An antibody Fv against ferrous iron transport protein A

A proline on a surface loop sits amid the binding site on ferrous iron transport protein A from an Acidobacteriota bacterium, with valines and charged residues around it. All structures and outcomes here are computed, and none has been tested experimentally.

Target: MHLVSSSDGHRPLSSLREGEHGVVVEMRAPEPGRADRLLALGVTPGARVTMVQTFPGVVFLCDQTKLAVERRVADAILVGPRWNRS

Starting Fv: VH: EVQLVESGGGLVQPGGSLRLSCVASGLSYWGYAMSWVRQAPGKGLEWVSAILLILNSTYYSDSVKGRFTISRDSSMNTLYLQMDSLRVEDTAVYFCARGRWLYDRSSGYYTLYMDYWGQGTLVTVSS VL: QSVVTQPPSVSAAPGQKVTISCSGGSFNDDDIVVSWYQQLPGTAPKLLIYDNDIRRSGIPDRFSGSKSGTSATLDITGLQTGDEADYYCGTSGGPTPSLVFGGGTKLTVL

This is the structural model for those sequences.
Amino acid sequence: MHLVSSSDGHRPLSSLREGEHGVVVEMRAPEPGRADRLLALGVTPGARVTMVQTFPGVVFLCDQTKLAVERRVADAILVGPRWNRS
Amino acid sequence: EVQLVESGGGLVQPGGSLRLSCVASGLSYWGYAMSWVRQAPGKGLEWVSAILLILNSTYYSDSVKGRFTISRDSSMNTLYLQMDSLRVEDTAVYFCARGRWLYDRSSGYYTLYMDYWGQGTLVTVSS
Amino acid sequence: QSVVTQPPSVSAAPGQKVTISCSGGSFNDDDIVVSWYQQLPGTAPKLLIYDNDIRRSGIPDRFSGSKSGTSATLDITGLQTGDEADYYCGTSGGPTPSLVFGGGTKLTVL
């Protein structure tokens, strides 16, 4: 088992279990209009997310805003480890 | 795979100008920044400037504000550093670097780190 | 503007452990983060550690980082002669994007 590949901690938003936290770090291959709309809704690098619902669609908290997106949109949003201040 | 190649370094007199280029391949925009970091001969690293790609916002260290301008072309493959009013203390190897940035609404803080670096280009400012 | 301090040099024998410190006088803020860079002689810096303690993919687990209070450390265990390099911490955190490097630490492996 190699621990090196797991040390980055970046994974799709859609991979979070309900109640799991993450920090938005990247959006893979975003179409320009969608990326702009998500930015306007607060889906920015560093935003804190919490998974609320994984099925039938993805619902998550982004800071204090609840957002619903298609699963393929959630697949394209990468999250890192939560801000760990303790 | 990210590759960064700097060019445009050379010898210039104090008060002169020089433009550095950094050609990037394999670059993604979302969540990334491009930076210039310099290293004077025999000295440590000094962050110079950054541009946050999806915001297209630019930032500078106090040592270069008002004299240096970071920019990129519309193809987004080339990063520039326009250096004006050059001083002897600007003599350094200038590295182009890619990094990630985050903004935390709860703290109001930006954070930044550099994950890929070019090989550097030497700028010498002397009479 | 803020001074970030590292010891100028450290040394240890192959197979040993070394700790490189990084400190800032006014930076006990938990929202400030540290990254670590290795610069082999004649080469560009390479990122080792980001967000205080997260190892970049491909970096061996004998490199580890930590941050407590205004001090951060890079630990290198199982020293190899190929680890001889200059090591820099970079600190980041504030209302605008910036990065402040420490003065660097030269590691000699005897």
């Amino acid at each position: 088992m190699h621990l090196v590949s797991s040390s980055d901690g970046h994974r799709p938003l859609s991979s979070l279990r309900e109640g799991e936290h993450g920090v938005v770090v990247e959006m893979r291959a975003p179409e320009p209009g969608r990326a702009d709309r998500l930015l306007a809704l607060g889906v920015t690098p560093g935003a804190r997310v919490t998974m609320v619902q994984t099925f039938p669609g993805v619902v998550f908290l982004c800071d204090q805003t609840k957002l619903a997106v298609e699963r393929r949109v959630a697949d394209a949003i990468l999250v890192g480890p939560r801000w760990n201040r303790s | 795979e990210v590759q960064l190649v700097e060019s445009g370094g050379g010898l210039v007199q104090p008060g002169g100008s020089l433009r550095l280029s950094c050609v990037a391949s394999g670059l993604s925009y979302w969540g990334y920044a491009m930076s210039w970091v310099r290293q004077a001969p025999g000295k440590g690293l000094e962050w110079v400037s950054a541009i946050l790609l999806i915001l297209n916002s630019t930032y500078y260290s106090d040592s270069v504000k008002g004299r240096f301008t970071i920019s990129r072309d519309s193809s987004m493959n080339t990063l520039y550093l326009q250096m004006d009013s050059l001083r002897v203390e600007d003599t350094a190897v200038y590295f182009c670097a890619r990094g990630r940035w985050l903004y935390d609404r709860s703290s109001g803080y930006y954070t930044l780190y550099m994950d890929y670096w070019g090989q550097g280009t030497l700028v010498t400012v002397s009479s | 503007q803020s001074v970030v301090t590292q010891p100028p040099s450290v040394s240890a024998a192959p197979g040993q452990k070394v700790t490189i410190s990084c400190s800032g006088g006014s930076f006990n803020d938990d929202d400030i983060v540290v990254s670590w860079y290795q610069q082999l002689p004649g080469t560009a810096p390479k990122l080792l550690i980001y967000d205080n303690d997260i190892r970049r993919s491909g970096i061996p687990d004998r490199f580890s980082g930590s941050k407590s209070g205004t001090s951060a450390t890079l630990d290198i265990t199982g020293l190899q002669t190929g680890d001889e390099a200059d090591y820099y911490c970079g600190t980041s955190g504030g209302p605008t994007p910036s990065l402040v490097f420490g003065g660097g630490t030269k590691l000699t492996v005897l």

Numbering runs sequentially along each chain, without an antibody scheme. At the start, heavy-chain Trp30 and CDR-H3 cover the target's Pro45 and Val25, while CDR-H3 forms salt bridges with the target's Glu26, Arg48 and Asp63. Each design is compared with the parent sequence, the best so far, which changes only where stated.

1. What does heavy-chain Leu102 to Phe do in CDR-H3? Predicted binding is about the same. Leucine rests on target Val25, Pro45, Gly46 and Trp83, and phenylalanine keeps all but Trp83. This nonpolar patch seems to accept either shape.

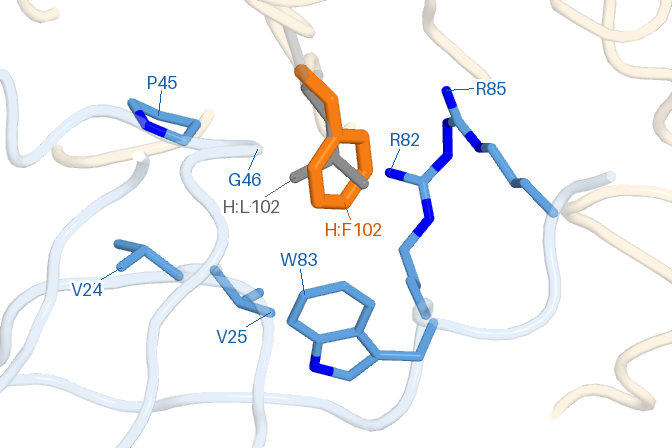
Heavy-chain Leu102 (gray) to Phe (orange), with target residues including Val25, Pro45 and Trp83 in blue. Each close-up shows one of several predicted models, with close polar atoms joined by dashes; the description keeps to bonds found in a majority of the models.

2. How do heavy-chain Tyr32 to Asp and light-chain Ile54 to Asp fare? The design is a much poorer predicted binder. Tyr32's hydrogen bond and packing with target Glu26 disappear, as does Ile54's contact with target Pro81. Neither aspartate finds a partner, and acidic Glu26 may repel the one in CDR-H1.

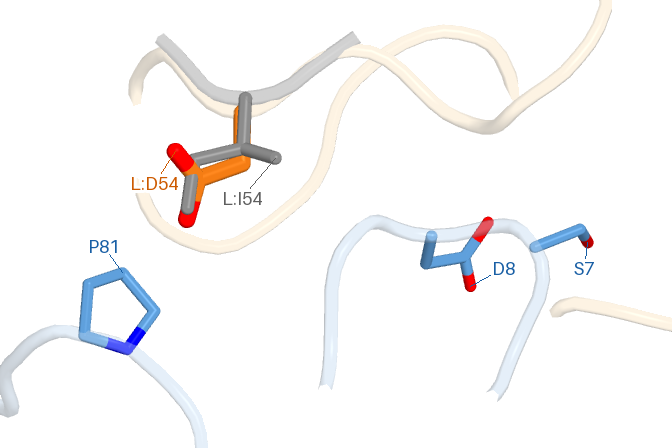
Light-chain Ile54 to Asp, with target Ser7, Asp8 and Pro81.

3. What follows from heavy-chain Ile54 to Thr, with light-chain Asp30 to Glu and Val33 to Ala? Predicted binding is weaker. In CDR-H2, the smaller, polar threonine leaves target Pro45 and only grazes target Leu39. Glu30 reaches target Ser86, while position 33 still makes no lasting contact. Lost nonpolar cover on the proline is one possible cause.

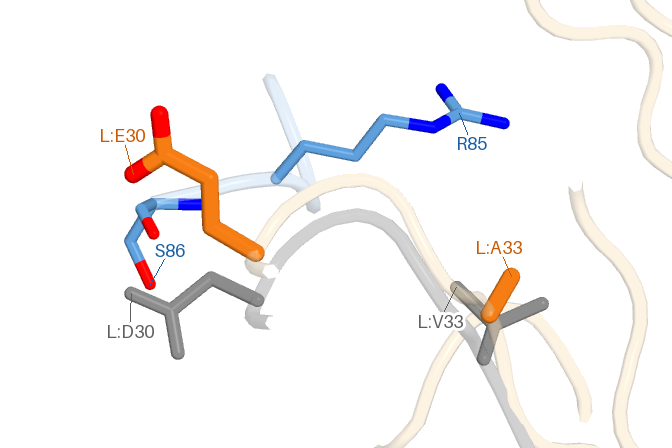
Light-chain Asp30 to Glu and Val33 to Ala, with target Arg85 and Ser86.

4. What about heavy-chain Ile54 to Thr and Asp104 to Glu, with light-chain Asp31 to Gly? The predicted loss is large, and no reliable complex emerges. In the parent, Asp104 forms a salt bridge with target Arg48, while Asp31 has no lasting contact. Glutamate keeps the charge but may be too long, though any of these substitutions could be responsible.

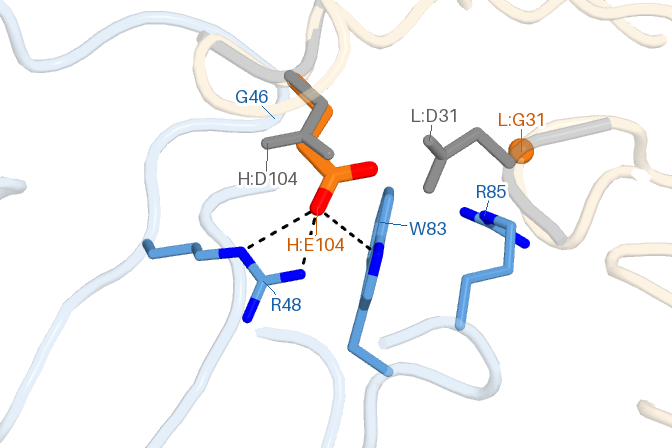
Heavy-chain Asp104 to Glu and light-chain Asp31 to Gly, with target Arg48 and Trp83.

5. What comes of heavy-chain Ser106 to Pro, with light-chain Val33 to Leu and Ile54 to Met? This is a better predicted binder and becomes the parent sequence. Proline trades serine's hydrogen bond to target Arg48 for packing, and may stiffen CDR-H3. The longer Leu33 reaches target Trp83, and Met54 keeps the contact with target Pro81. Their separate contributions are unknown.

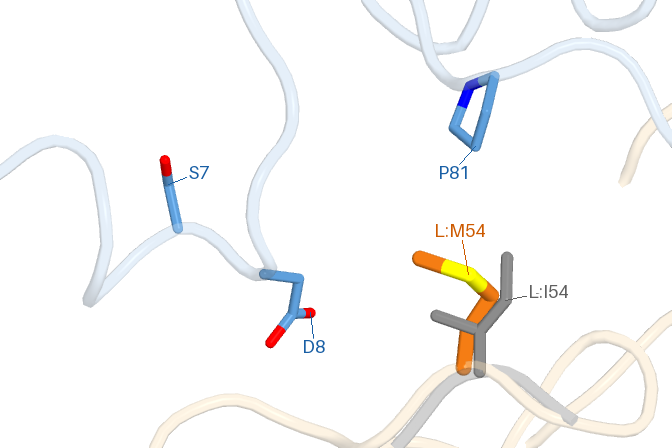
Light-chain Ile54 to Met, with target Ser7, Asp8 and Pro81.

6. How do heavy-chain Ser28 to Asn, Arg100 to Asn and Tyr103 to His fare? They are expected to hurt badly, leaving the binding position uncertain. In the parent, Ser28 only brushes target Glu26, Arg100 forms a salt bridge with it, and Tyr103 shares a backbone hydrogen bond with target Pro45. Neutral asparagine cannot replace that salt bridge, but this design does not isolate the cause.

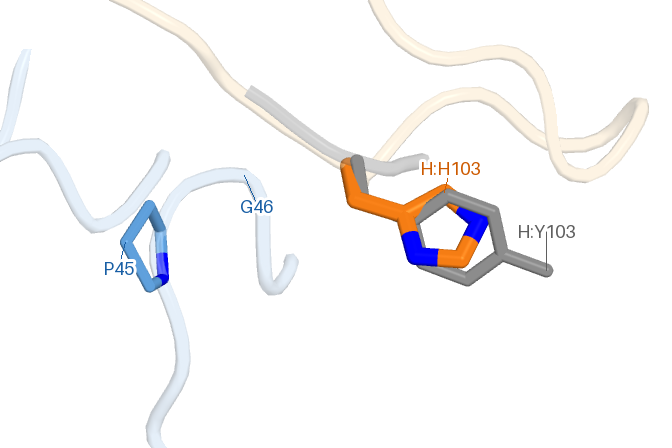
Heavy-chain Tyr103 to His, overlaid on the parent's pose, with target Pro45 and Gly46.

7. What do heavy-chain Ile54 to Phe and Tyr103 to Leu do? Predicted binding is far weaker. Phe54 shifts from target Pro45 to the helix carrying Ala35, Asp36 and Leu39, while Leu103 keeps the backbone bond. Heavy-chain Trp30 and Arg100 lose contact with target Val25 and His10, respectively, suggesting that the interface sits differently.

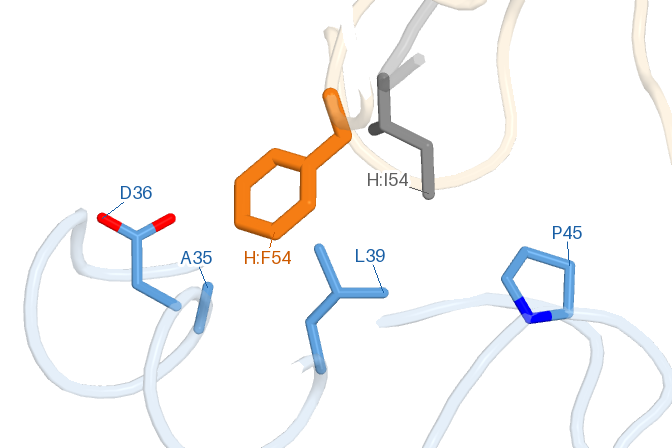
Heavy-chain Ile54 to Phe, with target Ala35, Asp36, Leu39 and Pro45.

8. What happens with heavy-chain Trp101 to Tyr and Tyr103 to Ile? The result is a large predicted loss, with no dependable pose. Both original residues meet target Pro45, Trp101 by packing and Tyr103 through its backbone. Branched isoleucine might distort the loop, though the pair cannot be separated here.

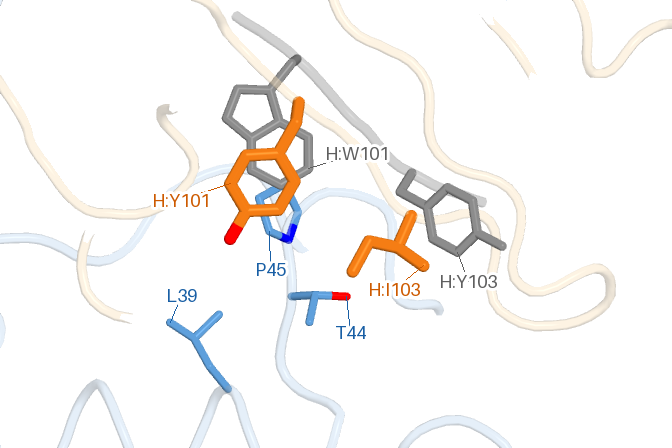
Heavy-chain Trp101 to Tyr and Tyr103 to Ile, with target Leu39, Thr44 and Pro45.

9. What is the effect of light-chain Met54 to Trp? Predicted binding is essentially unchanged. Tryptophan lies against target Pro81, as methionine and isoleucine do, so this CDR-L2 position appears to tolerate varied nonpolar side chains.

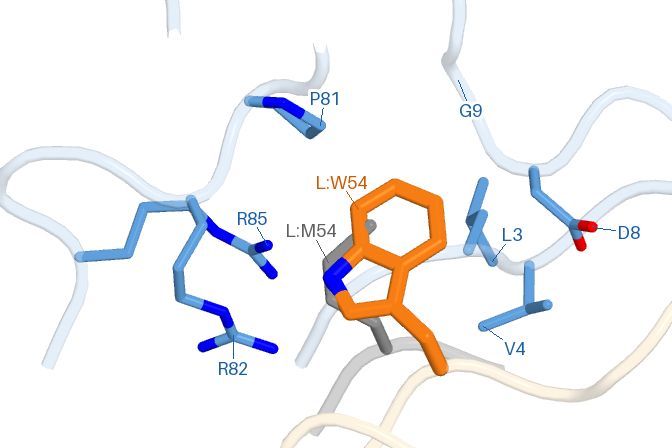
Light-chain Met54 to Trp, with target Asp8, Pro81 and Arg82.

10. How do heavy-chain Arg100 to Ile and Trp101 to Tyr fare with light-chain Met54 to Leu? They are predicted to weaken binding sharply, and the Fv has no clear placement. Isoleucine lacks the charge and reach that Arg100 brings to target Glu26 and His10. The other substitutions, beside target Pro45 and Pro81, are chemically milder, making the missing arginine a plausible cause.

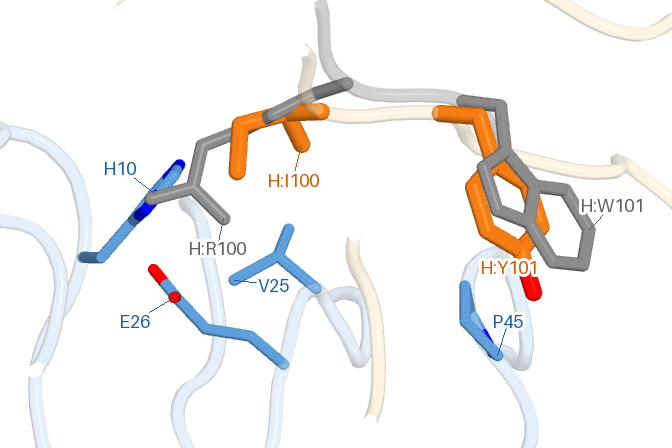
Heavy-chain Arg100 to Ile and Trp101 to Tyr, with target His10, Glu26 and Pro45.

11. What does heavy-chain Ser28 to Asn do alone? It gives a predicted gain and joins the parent sequence. Where serine hardly reaches target Glu26, the longer amide hydrogen-bonds to it and to the target's Met27 backbone. These CDR-H1 bonds probably explain the gain, and they point the blame in design 6 toward the other substitutions.

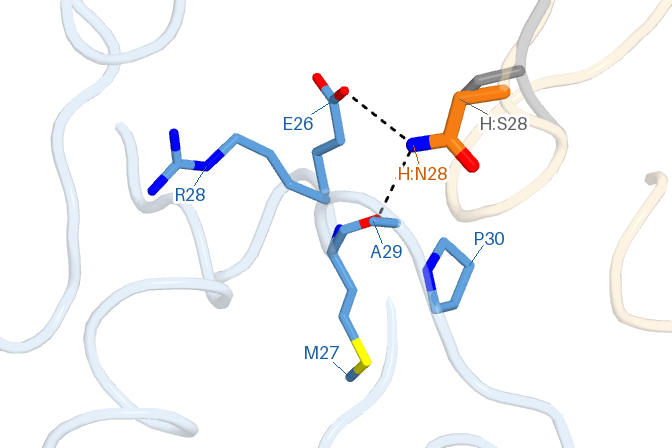
Heavy-chain Ser28 to Asn, with target Glu26, Met27 and Arg28.

12. What about light-chain Asp31 to Tyr, Tyr50 to Val and Arg56 to Gln? The design is a poorer predicted binder. Positions 31 and 56 stay at the fringe, near target Trp83 and Asp8 respectively. Framework Tyr50 packs against target Asp8 and hydrogen-bonds to its backbone. Short, nonpolar valine does neither, which may account for the loss.

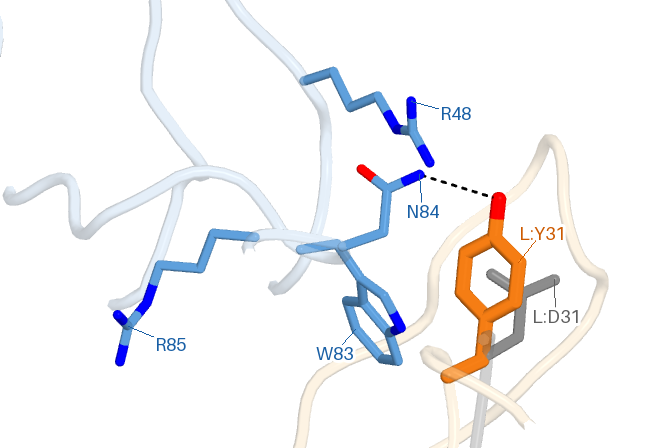
Light-chain Asp31 to Tyr, with target Arg48 and Trp83.

13. What follows from heavy-chain Trp101 to Tyr and Asp115 to Asn? Predicted binding is stronger, and both substitutions enter the parent sequence. Tyr101 keeps an aromatic ring on target Pro45, and heavy-chain Arg100 adds packing on target Val25. Asn115 makes no lasting contact but removes a negative charge near target Asp8. Relief of that repulsion may help, although neither substitution is tested alone.

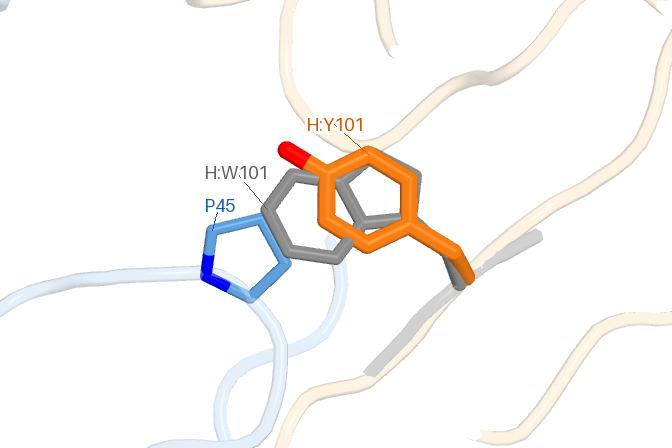
Heavy-chain Trp101 to Tyr, with target Pro45.

14. How does heavy-chain Tyr103 to His fare alone? It is expected to hurt greatly, and no trustworthy pose remains. Tyrosine's bond to target Pro45 uses only backbone atoms, so the contacts do not explain this. Its side chain may support the shape of CDR-H3, which would also fit the losses in designs carrying Leu103 or Ile103.

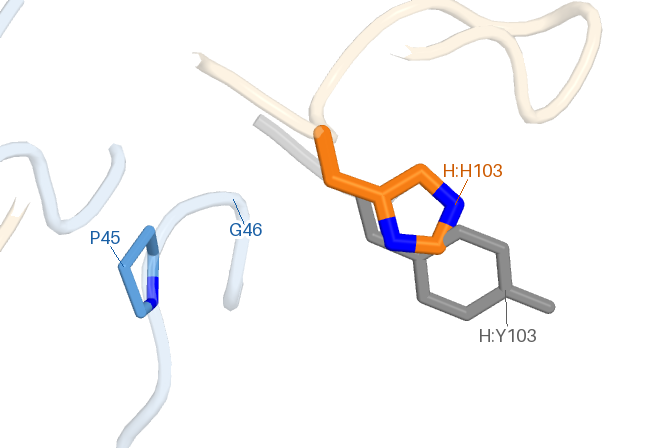
Heavy-chain Tyr103 to His, with target Pro45 and Gly46.

15. What does light-chain Asp51 to Val do? It is predicted to weaken binding. Neither residue holds a contact with the target. Elsewhere, heavy-chain Tyr32 loses packing on target Glu26 while new contacts form with target Asp8 and Asp63, leaving no clear explanation.

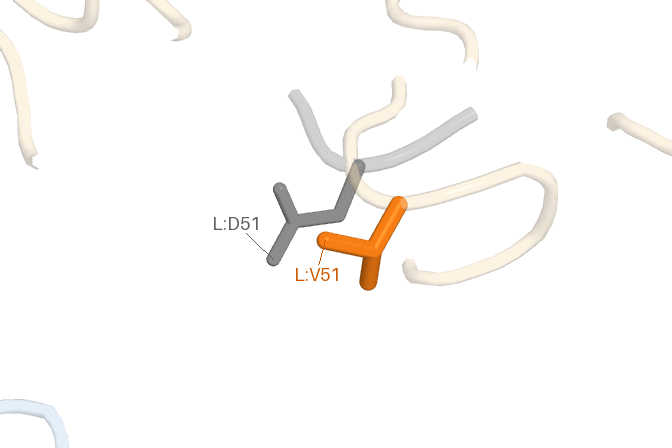
Light-chain Asp51 to Val, with no target residue close enough to show.

16. What comes of heavy-chain Asp104 to His? This is a predicted loss. Histidine packs against target Trp83 but gives up the salt bridge to target Arg48, and heavy-chain Pro106 also leaves that arginine. The ring contact apparently cannot replace the charge pair.

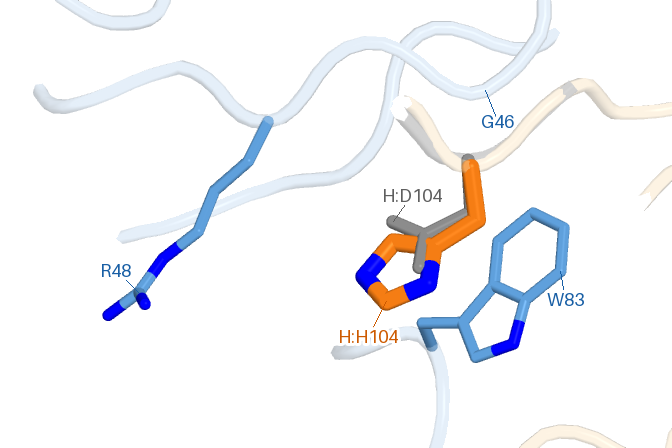
Heavy-chain Asp104 to His, with target Gly46, Arg48 and Trp83.

Design 13 is the best overall and a far better predicted binder than the start. It carries heavy-chain Asn28, Tyr101, Pro106 and Asn115, and light-chain Leu33 and Met54.

Final Fv: VH: EVQLVESGGGLVQPGGSLRLSCVASGLNYWGYAMSWVRQAPGKGLEWVSAILLILNSTYYSDSVKGRFTISRDSSMNTLYLQMDSLRVEDTAVYFCARGRYLYDRPSGYYTLYMNYWGQGTLVTVSS VL: QSVVTQPPSVSAAPGQKVTISCSGGSFNDDDILVSWYQQLPGTAPKLLIYDNDMRRSGIPDRFSGSKSGTSATLDITGLQTGDEADYYCGTSGGPTPSLVFGGGTKLTVL

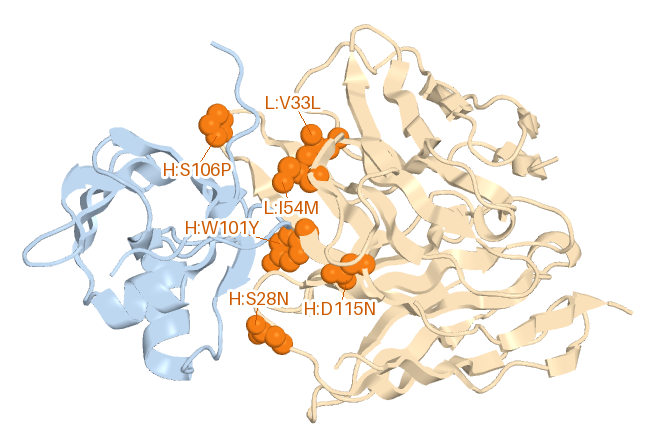
The final complex, with the target pale blue, the Fv pale orange and substituted side chains as orange spheres.

The predictions favor nonpolar cover around the target's Pro45, supplied by heavy-chain Trp30, Ile54, an aromatic residue at 101, and leucine or phenylalanine at 102. They also favor keeping heavy-chain Tyr103, whose backbone bonds to that proline.

Around this core, the favored design matches the target's charges: heavy-chain Arg100, Asn28 and Tyr32 meet Glu26, Asp104 meets Arg48, and Arg105 meets Asp63. Light-chain Tyr50 bonds to the backbone of target Asp8, and light-chain Leu33 rests on target Trp83.

The predictions argue against replacing heavy-chain Tyr103 or Asp104, or putting valine at light-chain 51. Less directly, from combined substitutions, they discourage removing heavy-chain Arg100 or light-chain Tyr50, resizing heavy-chain Ile54, and placing acidic side chains near the target's Glu26 or Asp8.